User: The target is a bacterial glycosyl transferase 2 family protein.

Target sequence: MNQPFFSIVIPTYNRPDRLKNCLQSISNLDYPRDRFEVIIIDDGSSMSLEPIVTPFHQQIEITFITQANAGPASARNTGAAKARGKFIVFTDDDCQPKPNWLNSLETQFTRTPKSLLGGKTLNRSERIICIQPPVNY

Starting minibinder: SYYTLVYDKDGGIMIVIEDLPIELNVYFDKKKKEYILEIKDKKGTNDFAVSKKQADLVQKFIEENQ

Computed backbone of the complex, before any changes:
């Protein structure tokens, strides 16, 4: 797979049914499969979550990582370090996105000018805060 | 959540807001030795581990917009 446009990072902990529903919704996204990947971080669940994830490998590019429990911020950081996408999108394991979710995000990014210094950027239908590193002096 | 947090590959932070209010805070967690971005919406608070550079950028944004 070439570099995906999106990497969806999903921390999860002891919520197999929530994770399954989340992955089912992601499998129904209208976005091209070769343009996104999913990175799931099991933050030390008391049971194996691999059986939940395994059926979705045929439909979605998934990376599944298990770590010792350290909280969702640590799990998100683990996922971000593995992400290959141009954009890293954080979502919870109880998210059930609509089919056009990633299309809507991409449209917002292409229509909204980015600030070089982390200023506010607003579009007509959404609010977006862009905080960017400065260009080298 | 009433927002989507997105990092770009160059270390920029984007927050796509679906509904307000959204409250931002950054701090250093001495126990974890990590910088934390805290985002609060109507449903609660989520924590995101960020780099020092990202934390400094967000802190500057917060100060400029208060």
């Amino acid at each position: 797979m070439n570099q995906p446009f999106f990497s969806i990072v999903i921390p999860t902990y002891n919520r197999p049914d929530r994770l399954k529903n989340c992955l089912q919704s992601i499998s129904n996204l209208d976005y091209p499969r070769d343009r996104f990947e999913v990175i799931i971080i099991d933050d030390g669940s008391s049971m194996s979550l691999e059986p939940i994830v395994t059926p979705f490998h045929q439909q979605i590019e998934i990376t599944f990582i298990t770590q010792a429990n350290a909280g969702p911020a640590s799990a998100r950081n683990t996922g971000a370090a593995k992400a290959r996408g141009k954009f890293i999108v954080f979502t919870d394991d109880d998210c059930q996105p609509k089919p056009n979710w990633l299309n809507s995000l991409e449209t917002q990014f292409t229509r909204t000018p980015k600030s070089l210094l982390g200023g506010k950027t607003l579009n007509r239908s959404e609010r977006i805060i862009c905080i960017q590193p400065p260009v080298n002096y | 959540s009433y927002y989507t947090l997105v990092y770009d590959k160059d270390g920029g932070i984007m927050i796509v807001i679906e509904d307000l209010p959204i409250e931002l805070n950054v701090y250093f967690d001495k126990k974890k030795k990590e910088y934390i971005l805290e985002i609060k919406d109507k449903k609660g608070t989520n924590d995101f581990a960020v780099s020092k550079k990202q934390a400094d950028l967000v802190q500057k944004f917060i100060e400029e917009n208060q």

Advisor: Every structure and outcome here is a computed prediction, and none comes from an experiment.

User: What does K9W+F48Y+N65Q do to the binder? K9 pairs backbones with the target's K86 and rests against it, F48 lies against target R76 and F90, and N65 meets target K120.

Advisor: Predicted binding is about the same, so the starting sequence remains the working design. W9 keeps only the backbone bond, Y48 keeps the same partners, and Q65 just grazes target L122. The lost side-chain contacts may matter little, though effects could cancel.

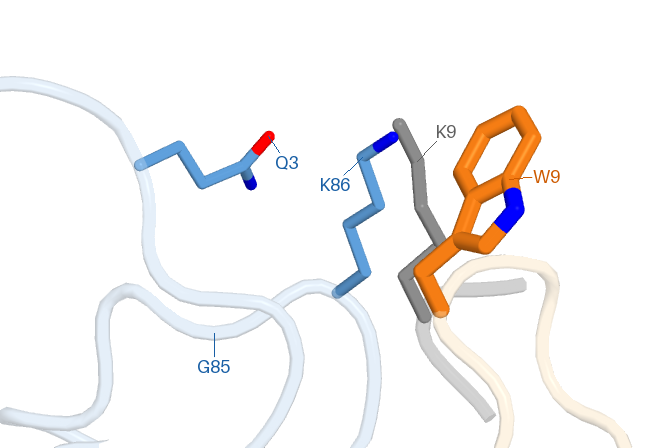
K9W near target Q3, G85 and K86, with the old side chain gray, the new one orange and target residues blue. In every panel, a dashed line is a polar contact in that particular model; the text counts only contacts that most of the models share.

User: And Y7F+K9Q+I13F? Y7 touches target I88 and F90, while the backbones of Y7, K9 and I13 bond to target I88, K86 and I131, respectively.

Advisor: This design ranks lower and is set aside. The backbone bonds survive. F7 loses side-chain contact with I88, Q9 adds a hydrogen bond to target G85, and F13 leans on I131. These contacts don't explain the drop, and no single change can be blamed.

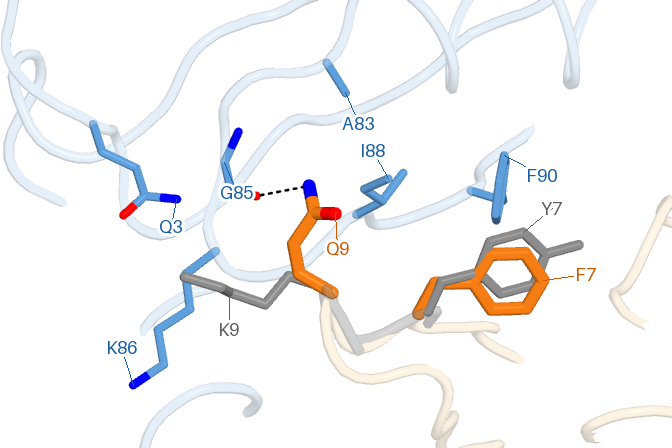
K9Q and Y7F near target G85, K86, I88 and F90.

User: What about V6N+I17K? V6 nestles among target F87, V89 and F109. I17 pairs backbones with target R127 and touches both it and I129.

Advisor: The pair is predicted to weaken binding greatly, and the binder can no longer be placed reliably. An amide in a hydrophobic patch or a positive charge beside arginine could each be costly.

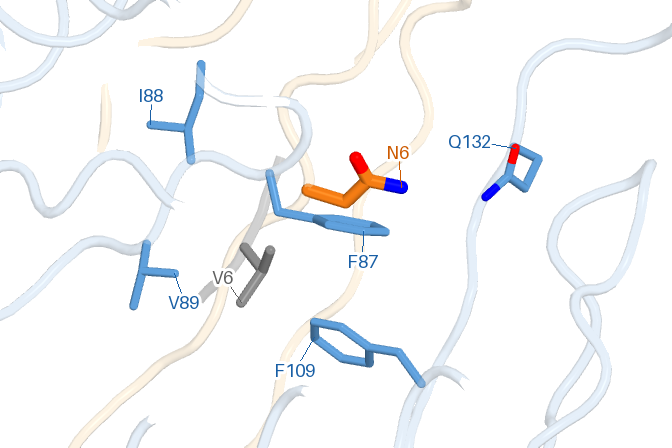
V6N, laid onto the earlier design's pose, near target F87, V89 and F109.

User: How does L20F+L57I fare? L20 touches target R127, and L57, on the binder's helix, touches target Q132 and P133.

Advisor: It ranks about level, and the working design stays. F20 only brushes target N123, R124 and E126, while I57 keeps leucine's partners and adds target I131. Position 57 seems to accept another aliphatic side chain of the same size.

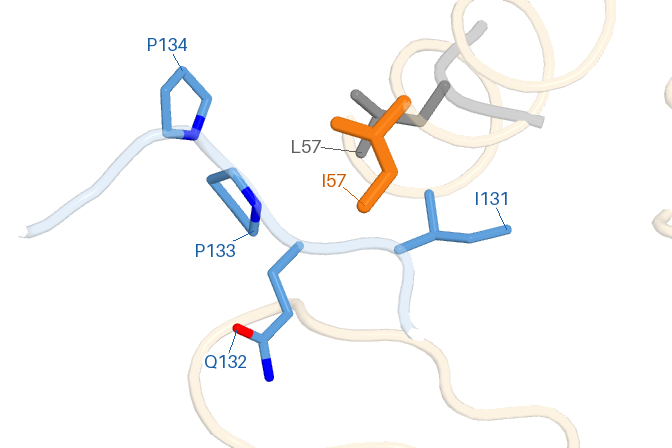
L57I near target I131, Q132 and P133.

User: What happens with Y7L+K42E? Y7 bonds to the backbone of target I88 and lies against I88 and F90. K42, in a loop, has no lasting contact with the target.

Advisor: This design is predicted to bind much more tightly and becomes the working design. L7 keeps the backbone bond and the F90 contact, and E42 stays off the interface. The binder's V6 and M14 now reach target L105, and M14 also meets Q108. Leucine may let the strands settle closer to that target helix, but the charge reversal could contribute too.

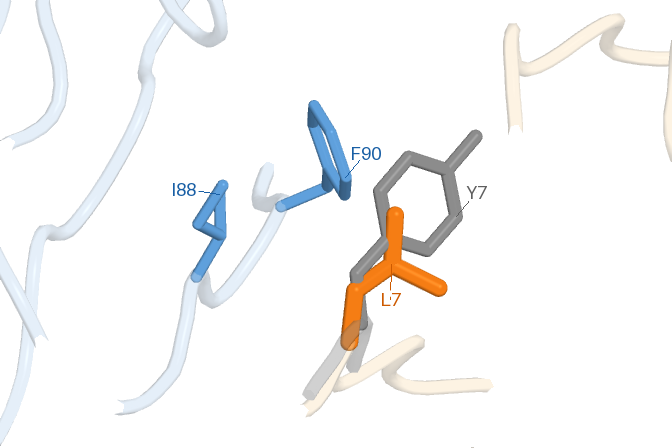
Y7L near target I88 and F90.

User: And F61Y? In the working design, F61 sits against target K120, I129 and I131.

Advisor: It is predicted to strengthen binding and is carried forward. Y61 retains both isoleucines and touches target G118 instead of K120. The ring still covers hydrophobic surface, and its hydroxyl may suit the more polar rim, although no new hydrogen bond appears.

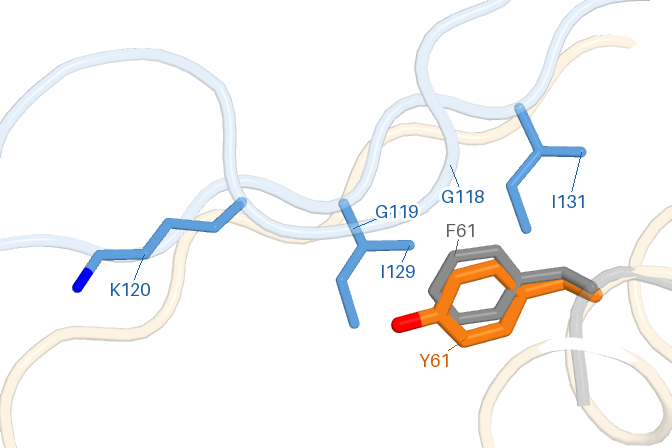
F61Y near target G118, K120, I129 and I131.

User: What does L57Y do? L57 currently contacts target I131, Q132 and P133.

Advisor: The design ranks far lower, so leucine stays. Y57 loses Q132, and the binder's K53 comes away from P133. Since isoleucine was tolerated, the larger, rigid ring probably fits this space poorly.

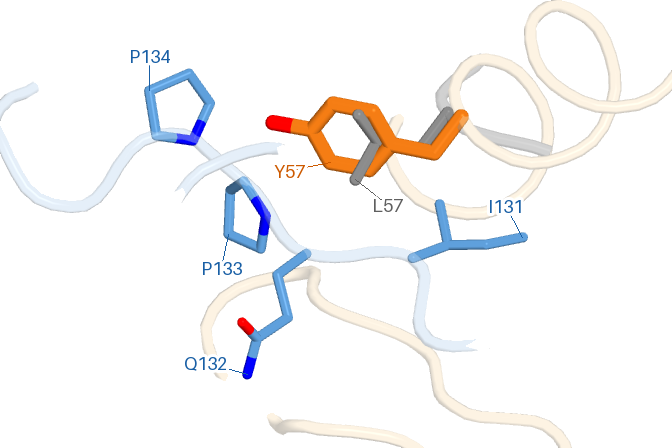
L57Y near target I131, Q132, P133 and P134.

User: How about D8H? D8 forms a salt bridge with target K86 and rests against target F87.

Advisor: Predicted binding is weaker, and D8 is retained. H8 touches both residues, but the salt bridge is gone, as is another between the binder's D10 and K86. A largely neutral histidine likely cannot replace aspartate's pull on the lysine.

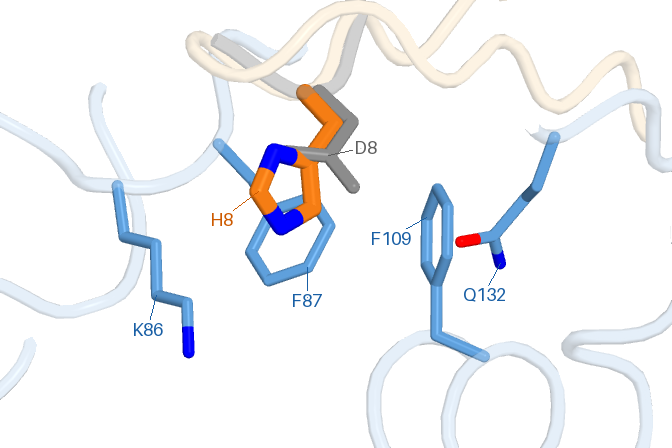
D8H near target K86, F87, F109 and Q132.

User: And D8S+G11P+I22V? D8 holds that salt bridge, G11 grazes target P133, and I22 grazes target I129.

Advisor: Together they are predicted to destabilize the complex severely, leaving no trustworthy binding arrangement. Serine lacks the charge, and proline may distort the start of the binder's second strand, but the individual effects can't be separated.

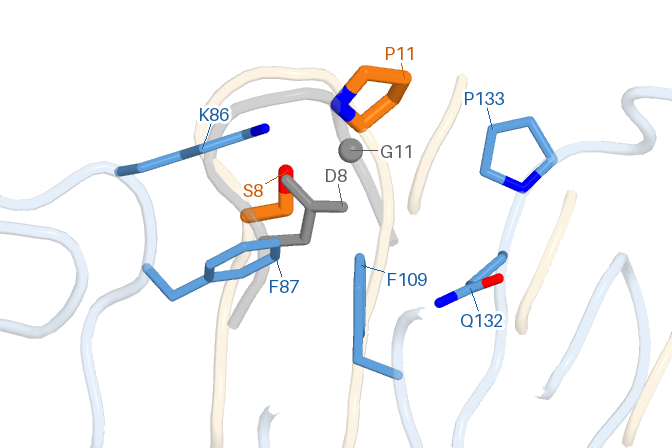
D8S and G11P near target K86, F87 and P133.

User: What about I13V+M14L+F48Y? I13 pairs backbones with target I131. M14 contacts target L105, Q108, F109, I128 and C130, and F48 meets target R76 and F90.

Advisor: This combination ranks higher and becomes the working design. V13 and Y48 keep their predecessors' contacts, while L14 retains Q108, F109 and C130 but gives up the rest. The contacts don't account for the gain. Leucine's lower flexibility might help, though none of these changes appears alone.

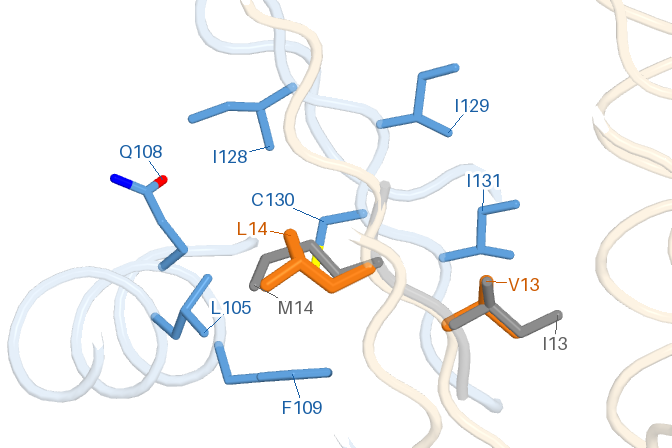
M14L and I13V near target Q108, F109, C130 and I131.

User: What is the effect of E63D? E63 is on the binder's helix and makes no consistent target contact.

Advisor: Predicted binding is essentially unchanged, so E63 stays. D63 is also off the interface and carries the same charge, which probably explains it.

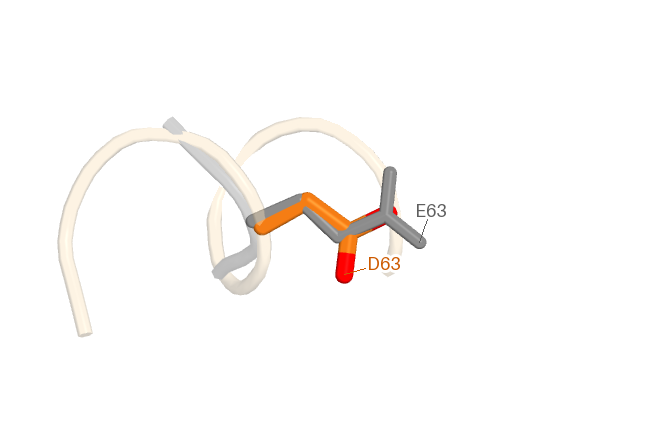
E63D, with no target residue close enough to be drawn.

User: How does D8H do in this working design? D8 now touches target F109 as well as F87, and still bridges to K86.

Advisor: It is predicted to bind more weakly here too. H8 touches K86 and F87, but the salt bridges from binder positions 8 and 10 disappear, along with K9's hydrogen bond to the backbone of target G85. Aspartate seems to help position the adjoining loop.

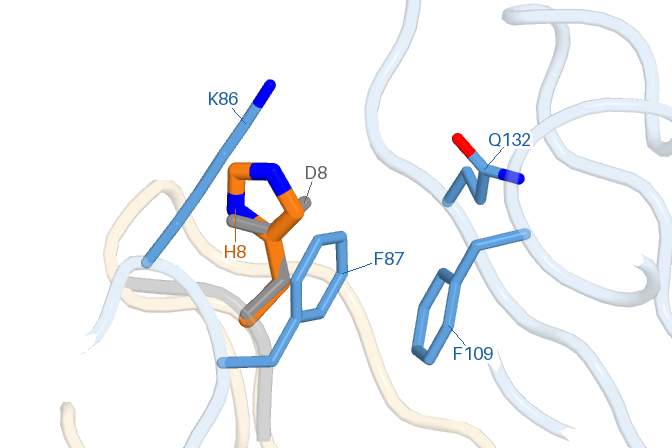
D8H near target K86, F87, F109 and Q132.

User: And D8H+A49V? D8 has those same partners, and A49 only skims target N77.

Advisor: The pair ranks lower. V49 makes fuller contact with N77, but H8 keeps only F87, and the binder's K9 and D10 lose their links to target G85 and K86, respectively. The loss resembles that of D8H alone, which is the likely cause.

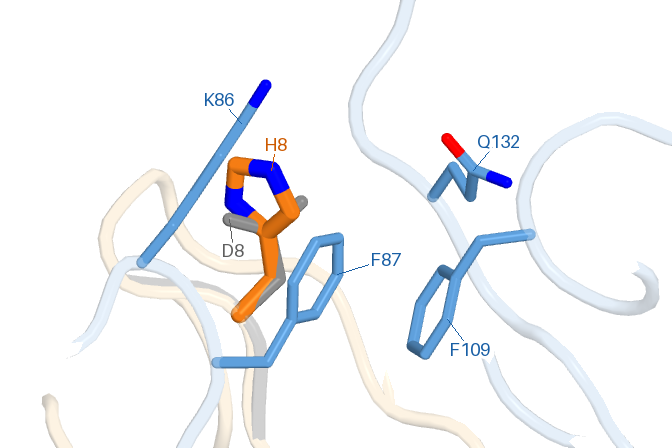
D8H near target K86, F87, F109 and Q132.

User: What about D8H+L20V+D47L? D8 bridges to target K86, L20 now has no stable target contact, and D47's backbone hydrogen-bonds to target R76.

Advisor: This is predicted to weaken binding, leaving the working design as it is. The K86 salt bridges vanish again, V20 stays clear of the target, and L47 loses its bond and merely brushes target A73 and R76. D8H could explain the decline, so the other changes are hard to judge.

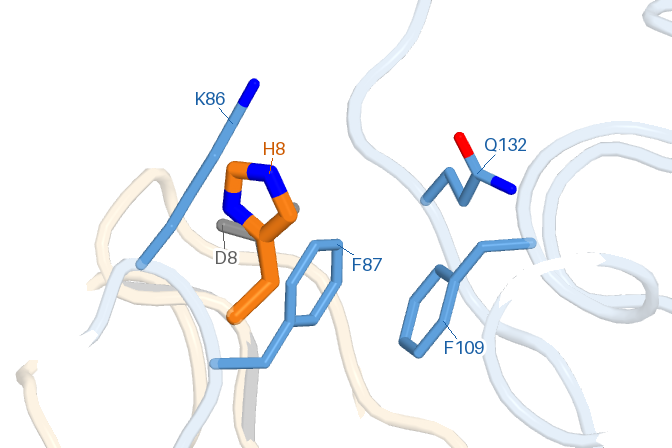
D8H near target K86, F87, F109 and Q132.

User: What does I15M do? I15 pairs its backbone with target I129.

Advisor: The design is predicted to bind far more weakly. M15 keeps that bond and adds side-chain contact with I129, while the binder's D8 loses target F109. The contacts hardly explain so large a fall. Isoleucine, being beta-branched, may support the strand and the binder's fold better than flexible methionine.

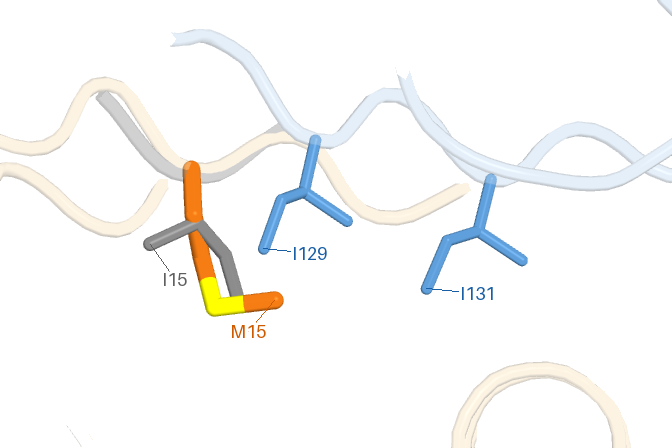
I15M near target I129 and I131.

User: And L5S? L5 bonds to the backbone of target F90 and lies against its side chain.

Advisor: The change is predicted to destabilize the complex greatly, and the binder's position becomes uncertain. Serine could still make backbone bonds, so the likely loss is leucine's hydrophobic bulk against the ring.

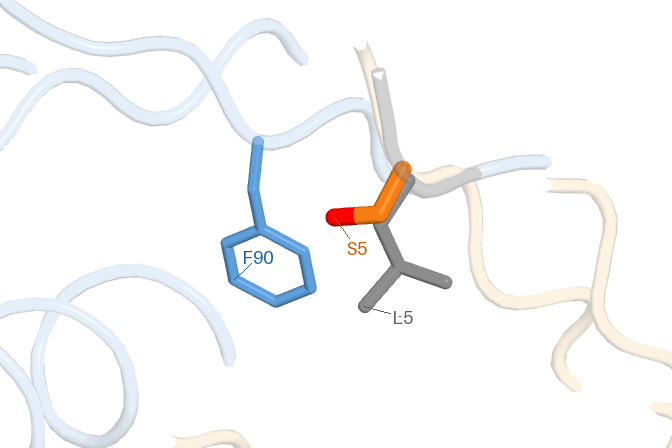
L5S near target F90.

User: How does P21E+A49V fare? P21 has no regular target contact, and A49 lightly touches target N77.

Advisor: It ranks about the same and is not kept. E21 stays off the interface, and V49 sits against N77. The binder's D19 gains a backbone bond to target S125, but its S1 loses hydrogen bonds to target D92, and its E18 nears the like-charged target E126. Gains and losses may offset each other.

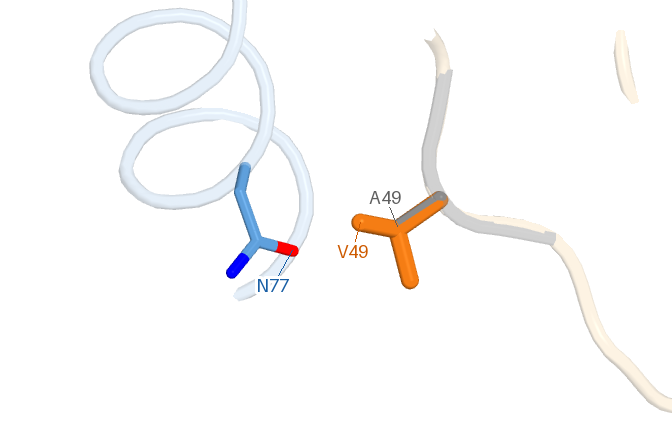
A49V near target N77.

User: Which design is best overall?

Advisor: The working design, carrying Y7L+I13V+M14L+K42E+F48Y+F61Y, ranks far higher than the start and has a confidently predicted interface.

Final sequence: SYYTLVLDKDGGVLIVIEDLPIELNVYFDKKKKEYILEIKDEKGTNDYAVSKKQADLVQKYIEENQ

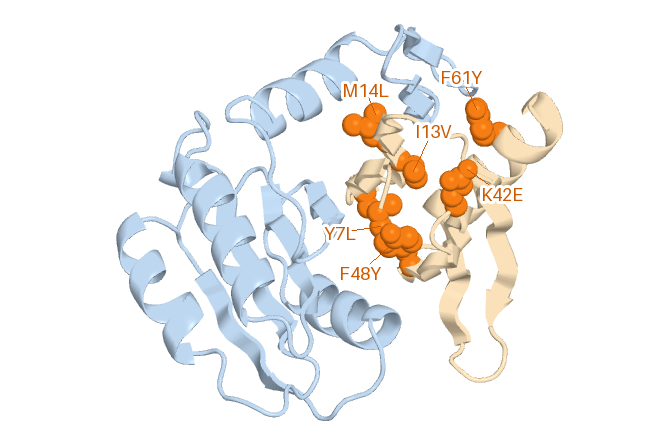
The whole final complex, with the target pale blue, the binder pale orange and side chains that differ from the start as orange spheres.

User: What does this target want from a binder?

Advisor: The predictions favor two binder strands that pair with the target's own. Binder positions 5, 7 and 9 bond to the backbone of target F90, I88 and K86, and positions 13, 15 and 17 to target I131, I129 and R127.

Along these strands they favor aliphatic side chains: L5 against target F90, V6 among target F87, V89, L105 and F109, and isoleucine at 15 and 17. L7 and L14 also fit, though each arrived with other changes, and V6 and I17 were only replaced together. Position 8 favors aspartate, which joins the binder's D10 in pairing with target K86.

On the binder's helix, the predictions favor leucine or isoleucine at 57, beside target I131 to P133, and tyrosine at 61, over target I129 and I131. Either phenylalanine or tyrosine appears to suit position 48, against target R76 and F90.

They argue against polar replacements in the hydrophobic strand contacts, losing the charge at 8, methionine at 15 and a bulky ring at 57.